# Side-chain swaps in a nanobody against a Burkholderia response regulatory domain protein

The target was a response regulatory domain-containing protein from Burkholderia sp. Leaf177.

Target sequence: MCYSLEIGLIVQLCRSCTAARLRTLIPVFEKMSKRLPHDDQTEFSVWNKKRSVQPGIQRKVLVAHTDRSIGESIVLMLGLRGNSSMYAPDLESLHLQLDFWDPAVVFIDTRLEDKTDYAFMLAMKSDPLHSARLWIAMSDIAKEESAETLRNMGFDGLCRRPCPVWKLYEILNEFYLPITRQHDPDQDK

Starting nanobody, numbered sequentially along its chain: QVQLQESGGGLVQPGGSLRLSCAASGRTFNVLGMSWFRQAPGKEREFVAVADVKYGNMFYADSVQGRFTVSRDDAKNTVYLQMNSLKPEDTAVYYCAIYMRTSSGSYLKYWGQGTQVTVSA

Predicted starting complex, target first:
């Protein structure tokens, strides 16, 4: 049901799209829809639970990914849910886009990093402007991409690839949710 | 050090066109992007357009999409902004910016001094 709604919503919202653009979306959605359902708690973790400090701010989300079709499809699907999103194909484009667009949330494919040192993320961690953003690794299961390693390099969380789009929505919704809603005292039994 | 000089601003009637130029002089390195921002009186500076040098992609603010075109002359380190179908809300000081990566891996950004664009009857 969720996948069927997503396909129908994409077609409905892309009424002004050209036929060529629609053709590129369908194969990517099929690729994303073939991932096995898993317990999401085993496939992602957010250990620094940052929050937007400005209610009502435009939800600017940057997606840096090695695969353009996947990255642009994530951007499109996030936009269908009211996020303002942009795709970056590499770390230099990402850094340029951080400058002119100033997104609060960055999803970054760890394949873009040199995993021997994570020099880009360490530079972001050391700069208060960039360390204030929410940084989520879209990662593989590998020793150099362990949660401990990613945490030490400045990431705030991870989502193991392939990242289901609804999981990205959950991360975004928690980041933009007012603090009082996230900390419900009635949840403690 | 890099210096940026904008030119081509002025007064124009609604529906008119202007072409802004921004030439970078001085020592440049790996140029990643050249961009235009604008600031109207009483408002915060806002993004207008950028030319991504590496991939040749152009990005635009929603408010100018379809009306403005950014382009670059690689040989001259010059970025242009062709502004068509101008509206009074396009009135602002337009700033050029250049974004570079040094050989040491640092990122540097320089701003021009700005050029006034005024759109009024």
């Amino acid at each position: 049901m969720c996948y069927s709604l997503e396909i129908g919503l994409i077609v409905q919202l892309c009424r002004s799209c050209t036929a060529a653009r629609l053709r590129t979306l369908i194969p990517v959605f099929e690729k994303m829809s073939k991932r096995l359902p898993h317990d999401d708690q085993t496939e992602f973790s957010v250990w620094n639970k940052k929050r937007s400090v400005q209610p009502g701010i435009q939800r600017k989300v940057l997606v840096a990914h090695t695969d353009r079709s996947i990255g642009e499809s994530i951007v499109l699907m996030l936009g269908l849910r009211g996020n303002s999103s942009m795709y970056a194909p590499d770390l230099e484009s990402l850094h340029l886009q951080l400058d002119f667009w100033d997104p609060a949330v960055v999803f970054i494919d760890t394949r873009l990093e040199d995993k021997t040192d994570y020099a880009f993320m360490l530079a972001m961690k050391s700069d208060p402007l960039h360390s204030a953003r929410l940084w989520i690794a879209m990662s593989d299961i590998a020793k150099e991409e362990s949660a401990e390693t990613l945490r030490n390099m400045g990431f705030d969380g991870l989502c193991r690839r392939p990242c289901p789009v609804w999981k990205l929505y959950e991360i975004l919704n928690e980041f933009y949710l007012p603090i009082t809603r996230q900390h419900d005292p009635d949840q403690d039994k | 050090q890099v210096q940026l000089q904008e030119s081509g601003g002025g007064l124009v009637q609604p529906g008119g066109s202007l072409r802004l130029s921004c030439a970078a002089s001085g020592r440049t390195f790996n140029v990643l992007g050249m961009s235009w921002f604008r600031q109207a009186p009483g408002k915060e500076r806002e993004f207008v357009a950028v030319a991504d040098v590496k991939y040749g992609n152009m990005f635009y603010a929603d408010s100018v999409q379809g009306r403005f075109t950014v382009s670059r002359d690689d040989a001259k380190n010059t970025v242009y902004l062709q502004m068509n179908s101008l509206k009074p809300e396009d009135t602002a000081v337009y700033y050029c910016a250049i974004y570079m990566r040094t050989s040491s891996g640092s990122y540097l950004k320089y701003w021009g001094q700005g050029t006034q664009v005024t759109v009024s009857a």

All structures and binding effects were model predictions, and experiments might show otherwise.

## 1. Y99->L and K109->G

Both swaps were in CDR3. Binder Y99 had hydrogen-bonded to target H95 and lain against target L96 and D99, while binder K109 had formed a salt bridge with that aspartate. Predicted affinity fell sharply, and the model found no reliable placement for the nanobody. Neither new side chain could supply these polar contacts, a likely cause of the loss.

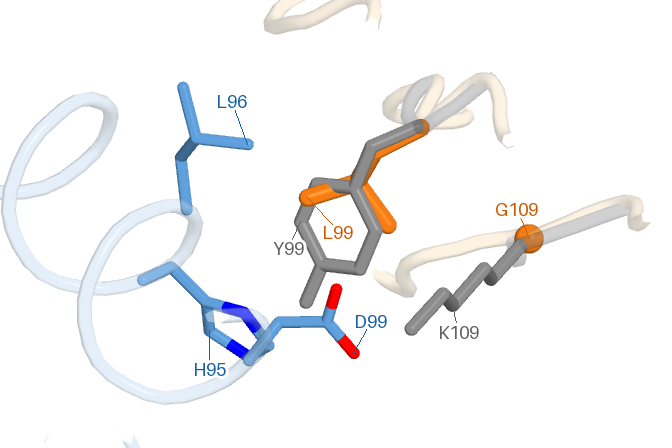
Y99->L and K109->G overlaid on the earlier pose near target H95, L96 and D99, with old side chains gray, new ones orange and target residues blue. Throughout, dashed lines are the polar contacts of just the one model drawn; the description keeps to bonds found in a majority of the models.

## 2. Y55->F and R101->W

In CDR2, binder Y55 had rested on target P89 and D90 and hydrogen-bonded to D90. In CDR3, binder R101 had formed a salt bridge with target E92. The design was a much poorer predicted binder, with an uncertain pose. Removing a hydroxyl and a positive charge may have left this acidic patch short of partners, though the bulk of tryptophan could also have interfered.

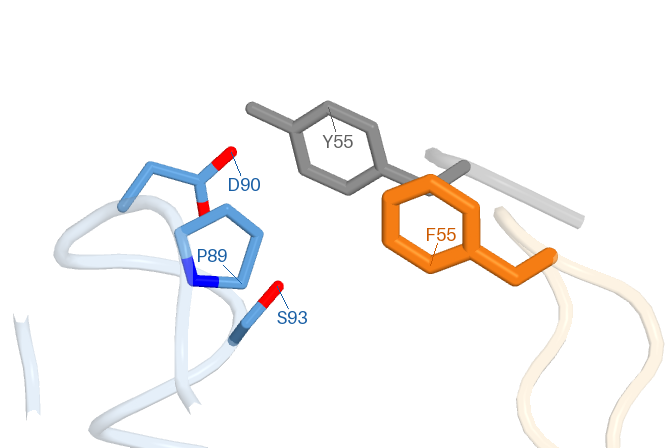
Y55->F beside target P89, D90 and S93.

## 3. K109->Y

This single swap replaced the binder lysine paired with target D99. The design was predicted to bind far worse and could not be docked with confidence. Tyrosine is bulkier and uncharged, so the result suggested that the salt bridge was an important anchor. The starting sequence remained the working design.

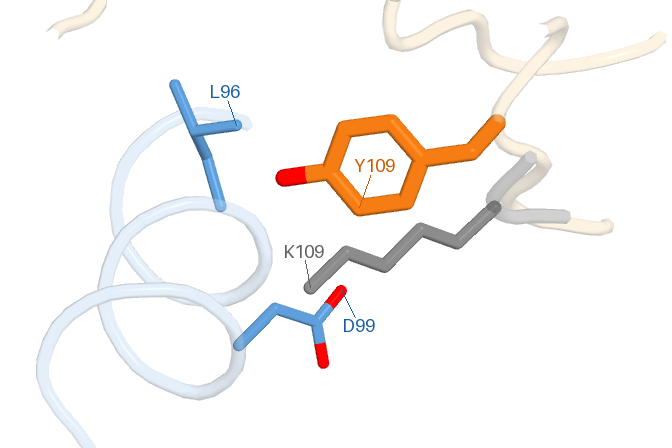
K109->Y beside target L96 and D99.

## 4. G33->S and Y99->Q

Binder G33, in CDR1, had only grazed target L96, whereas binder Y99 had engaged target H95, L96 and D99. By the model, the design was much less likely to bind, and no dependable pose emerged. Glutamine can form hydrogen bonds but lacks a broad ring to cover the target helix, and serine may have crowded a tight spot. Either could have been responsible.

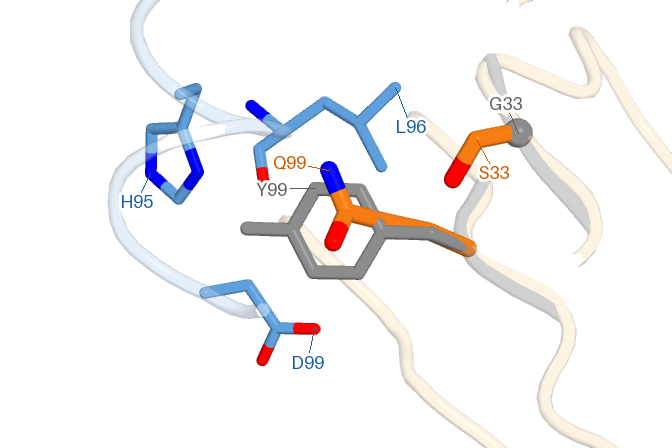
Y99->Q and G33->S overlaid on the earlier pose near target H95, L96 and D99.

## 5. D52->Y, N57->Y and F59->H

In CDR2, binder D52 had touched target L96, binder N57 had made no steady contact, and binder F59 had leaned on target F100. Predicted affinity fell steeply.

Binder Y52 reached target S93, L96 and F100, binder Y57 hydrogen-bonded to target R68, and binder H59 stayed against F100. Binder L32 and Y107 gained contacts with target L96 and F120, respectively, while binder V50 lost L96. These contacts did not explain the decline, although histidine may have been too polar a neighbor for F100.

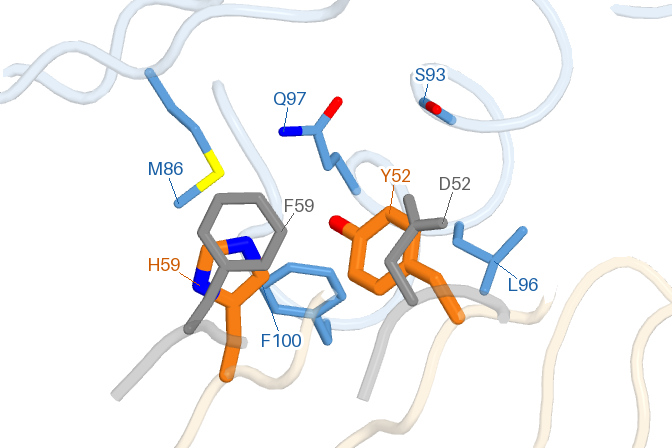
D52->Y and F59->H among target M86, S93, L96, Q97 and F100.

## 6. Y55->N

Binder Y55 had lain along the target loop at P89 and D90, with a hydrogen bond to D90. The asparagine version was a better predicted binder and became the working design.

Binder N55 kept that hydrogen bond without the ring contacts. Elsewhere, binder Y107 gained target F120 and binder V50 lost target L96. The site apparently needed no ring, and a shorter polar side chain may have let the nanobody settle more favorably.

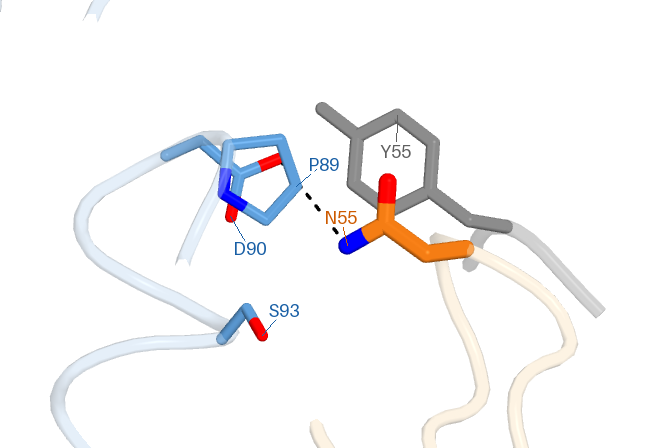
Y55->N beside target P89, D90 and S93.

## 7. L32->I, D52->V and S106->R

In the working design, binder L32 (CDR1) had touched target E92 and L96. Binder D52 had hydrogen-bonded to target S93 and touched L96, while binder S106 (CDR3) had no steady partner. Predicted affinity rose, and all three swaps were carried forward.

Binder I32 sat against target E92 and H95, and binder V52 against L96, while binder R106 made no lasting contact. Binder F59 gained target Q97, and binder Y107 gained target M124. Binder K54 and R101 both lost their salt bridges to E92, which therefore appeared dispensable in this design. A compact nonpolar valine plausibly suited L96 and its acidic surroundings better than aspartate, but no swap was tested alone.

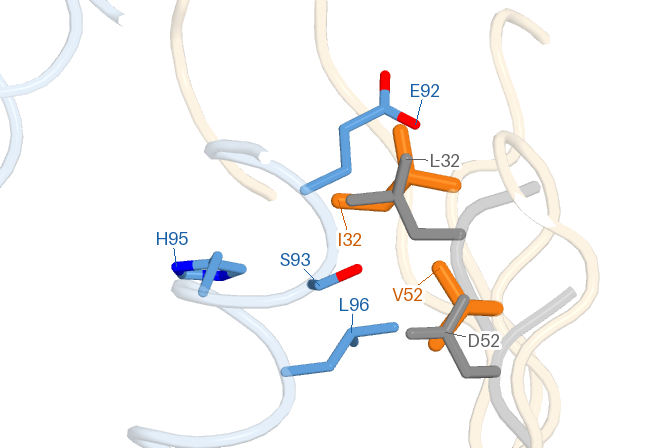
L32->I and D52->V near target E92, S93, H95 and L96.

## 8. N55->Y, Y99->A and K109->Y

Binder N55 had hydrogen-bonded to target D90 and S93. Binder Y99 had covered target L96 and hydrogen-bonded to target D99, the salt-bridge partner of binder K109. The design was predicted to bind far worse, and its placement was unreliable. It reversed the favorable swap of design 6 and removed both polar links to D99, so several causes were plausible.

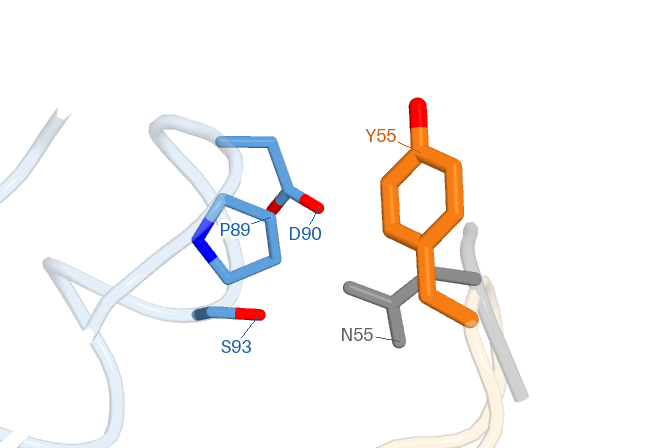
N55->Y beside target P89, D90 and S93.

## 9. V52->I, Y107->F and K109->G

Binder V52 had touched target L96, binder Y107 (CDR3) had spanned target H95, F120, A123 and M124, and binder K109 had paired with target D99. This was a far poorer predicted binder, with no trustworthy pose. The first two swaps were conservative, making the lost lysine the likeliest cause, though not a proven one.

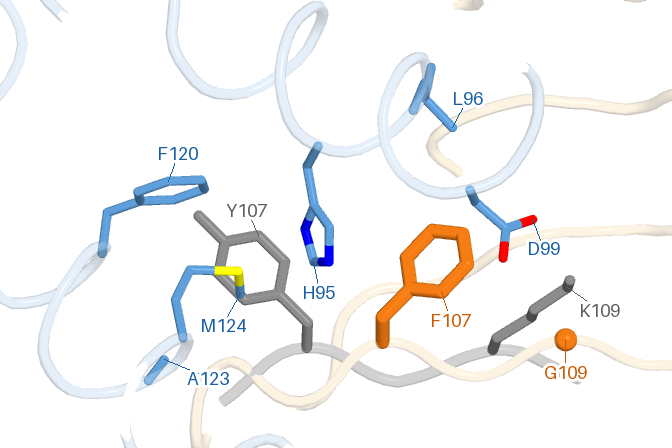
Y107->F and K109->G near target H95, L96, D99, F120, A123 and M124.

## 10. N57->P and Y107->T

Binder N57 had just brushed target P89, while binder Y107 had bridged target H95 and the helix bearing F120, A123 and M124. Predicted affinity dropped heavily, and the model could not settle on a complex. Threonine was probably too short to span the two helices, and proline may also have distorted CDR2.

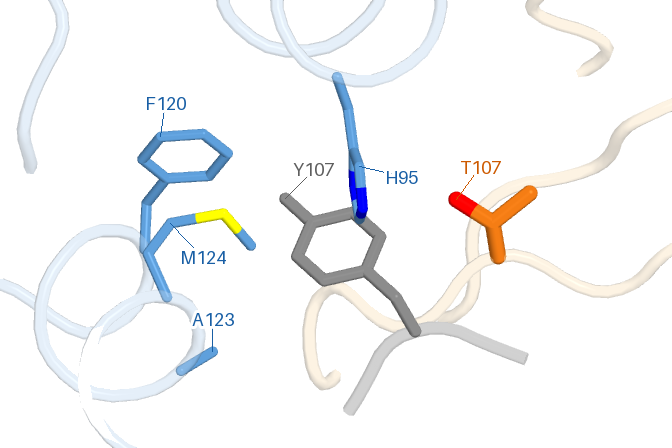
Y107->T near target H95, F120, A123 and M124.

## 11. I32->K, F59->A and R101->F

Binder I32 had contacted target E92 and H95, binder F59 had nestled among target M86, Q97 and F100, and binder R101 had skimmed target A119. The model rated the design much less likely to bind and gave no firm pose. Alanine may have left a gap in a largely hydrophobic patch, but the two accompanying changes in charge could also have contributed.

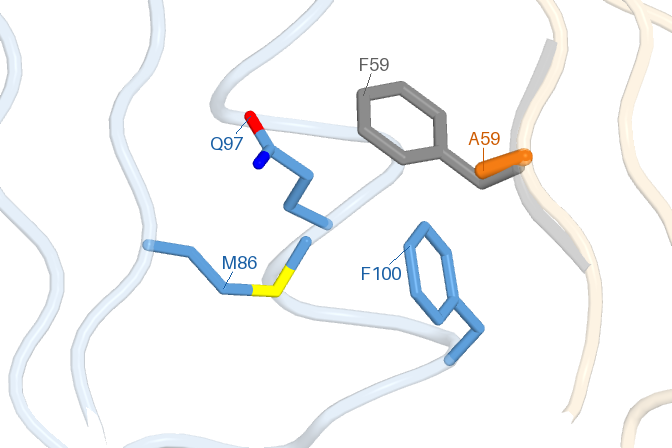
F59->A overlaid on the earlier pose near target M86, Q97 and F100.

## 12. K109->Y

The swap from design 3 was applied to the current working design, where binder K109 still formed its salt bridge with target D99. Predicted affinity again fell sharply, leaving the pose in doubt. The changes accumulated elsewhere had apparently not relieved the need for this lysine.

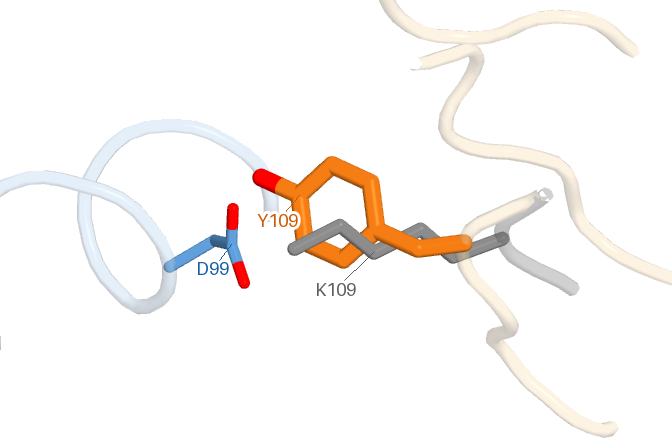
K109->Y overlaid on the earlier pose beside target D99.

## 13. N57->T and G105->N

Binder N57 had lightly touched target P89, and binder G105, in CDR3, had been in marginal contact with target A123. The pair was predicted to bind better and entered the working design.

Binder N105 rested against target A119 and hydrogen-bonded to its backbone, while binder T57 only grazed target P89, D90 and S93. Binder F59 gained a contact with S93 as binder N55 lost its hydrogen bond there. The new bond to A119, which glycine had no side chain to make, was the likeliest source of the gain, although the swaps were not separated.

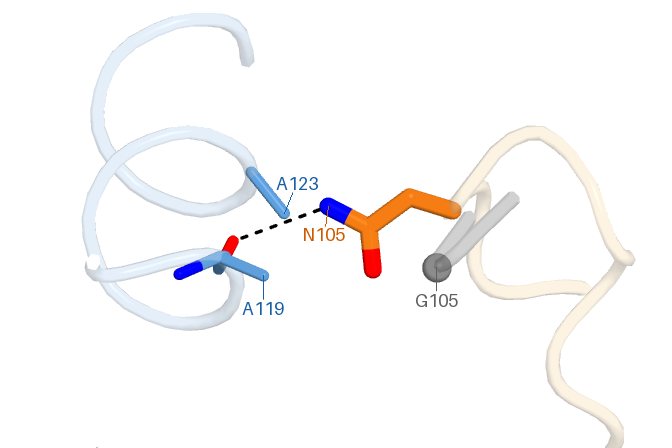
G105->N beside target A119 and A123.

## 14. F59->K, Y107->P and K109->Y

Binder F59 had contacted target M86, S93, Q97 and F100, binder Y107 had lain across target H95, A123 and M124, and binder K109 had paired with target D99. The result was a much poorer predicted binder that the model could not place reliably. Two well-seated rings and the salt bridge were removed together, and any of these losses might have sufficed.

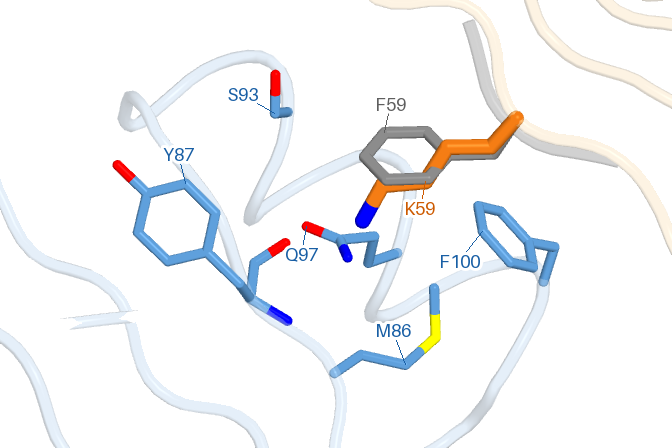
F59->K overlaid on the earlier pose near target M86, Y87, S93, Q97 and F100.

## 15. F59->K and Y99->A

Binder F59 had occupied the patch formed by target M86, S93, Q97 and F100. Binder Y99 had covered target L96 and hydrogen-bonded to target D99. The design was predicted to bind far worse.

The pose shifted, leaving binder K59 against only target F100 and binder A99 scarcely reaching target H95 and L96. Binder framework residues F37 and F47 met target D99, and F37 lost F100. Binder I32 traded target H95 for L96, and binder V52 lost target E92. The two rings had probably helped hold the nanobody in register on the helix.

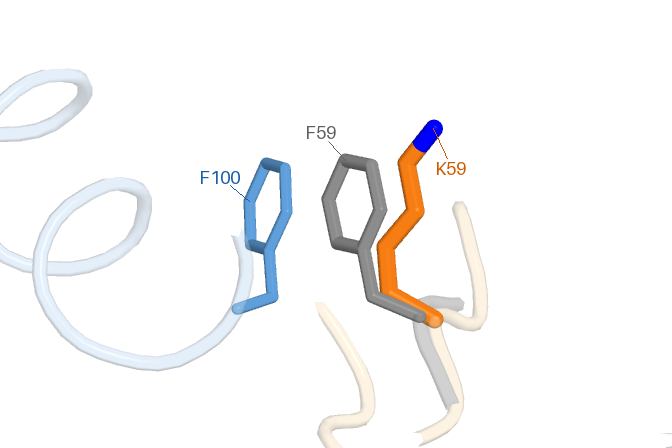
F59->K beside target F100, with the earlier binder overlaid on the new pose.

## Final design and target preferences

Design 13 was the best overall, a far better predicted binder than the start, with a confidently modelled interface. It carried L32->I, D52->V, Y55->N, N57->T, G105->N and S106->R.

Final sequence: QVQLQESGGGLVQPGGSLRLSCAASGRTFNVIGMSWFRQAPGKEREFVAVAVVKNGTMFYADSVQGRFTVSRDDAKNTVYLQMNSLKPEDTAVYYCAIYMRTSSNRYLKYWGQGTQVTVSA

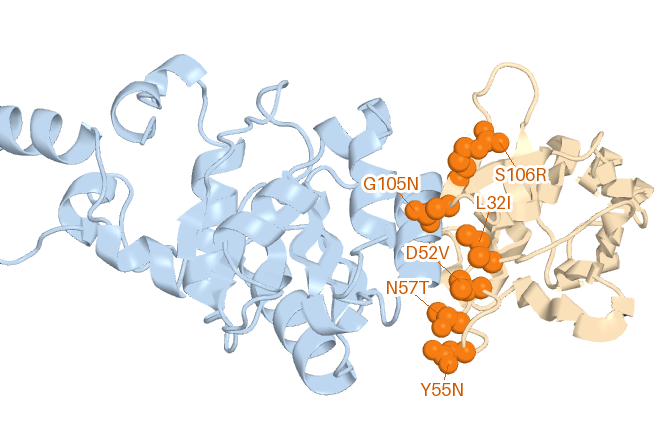
The final complex, with the target pale blue, the binder pale orange and side chains that differ from the start as orange spheres.

The predictions favored a hydrophobic center over the target helix running from E92 to F100. Binder F37, F47, V50 and F59 surrounded target F100, while compact nonpolar residues at binder positions 32 and 52 met target E92, H95 and L96. Binder Y99 covered target L96 and D99, and binder Y107 reached across to target A123 and M124. Every design that replaced F59, Y99 or Y107 fared much worse, though always with other swaps present.

Around that center, the model favored specific polar partners: lysine at binder position 109 for target D99, asparagine at 55 for target D90 and, less certainly, asparagine at 105 for the backbone of target A119. Salt bridges to target E92 appeared optional. The predictions argued most clearly against replacing K109, and also against shrinking the interface rings or putting a charge at binder position 59.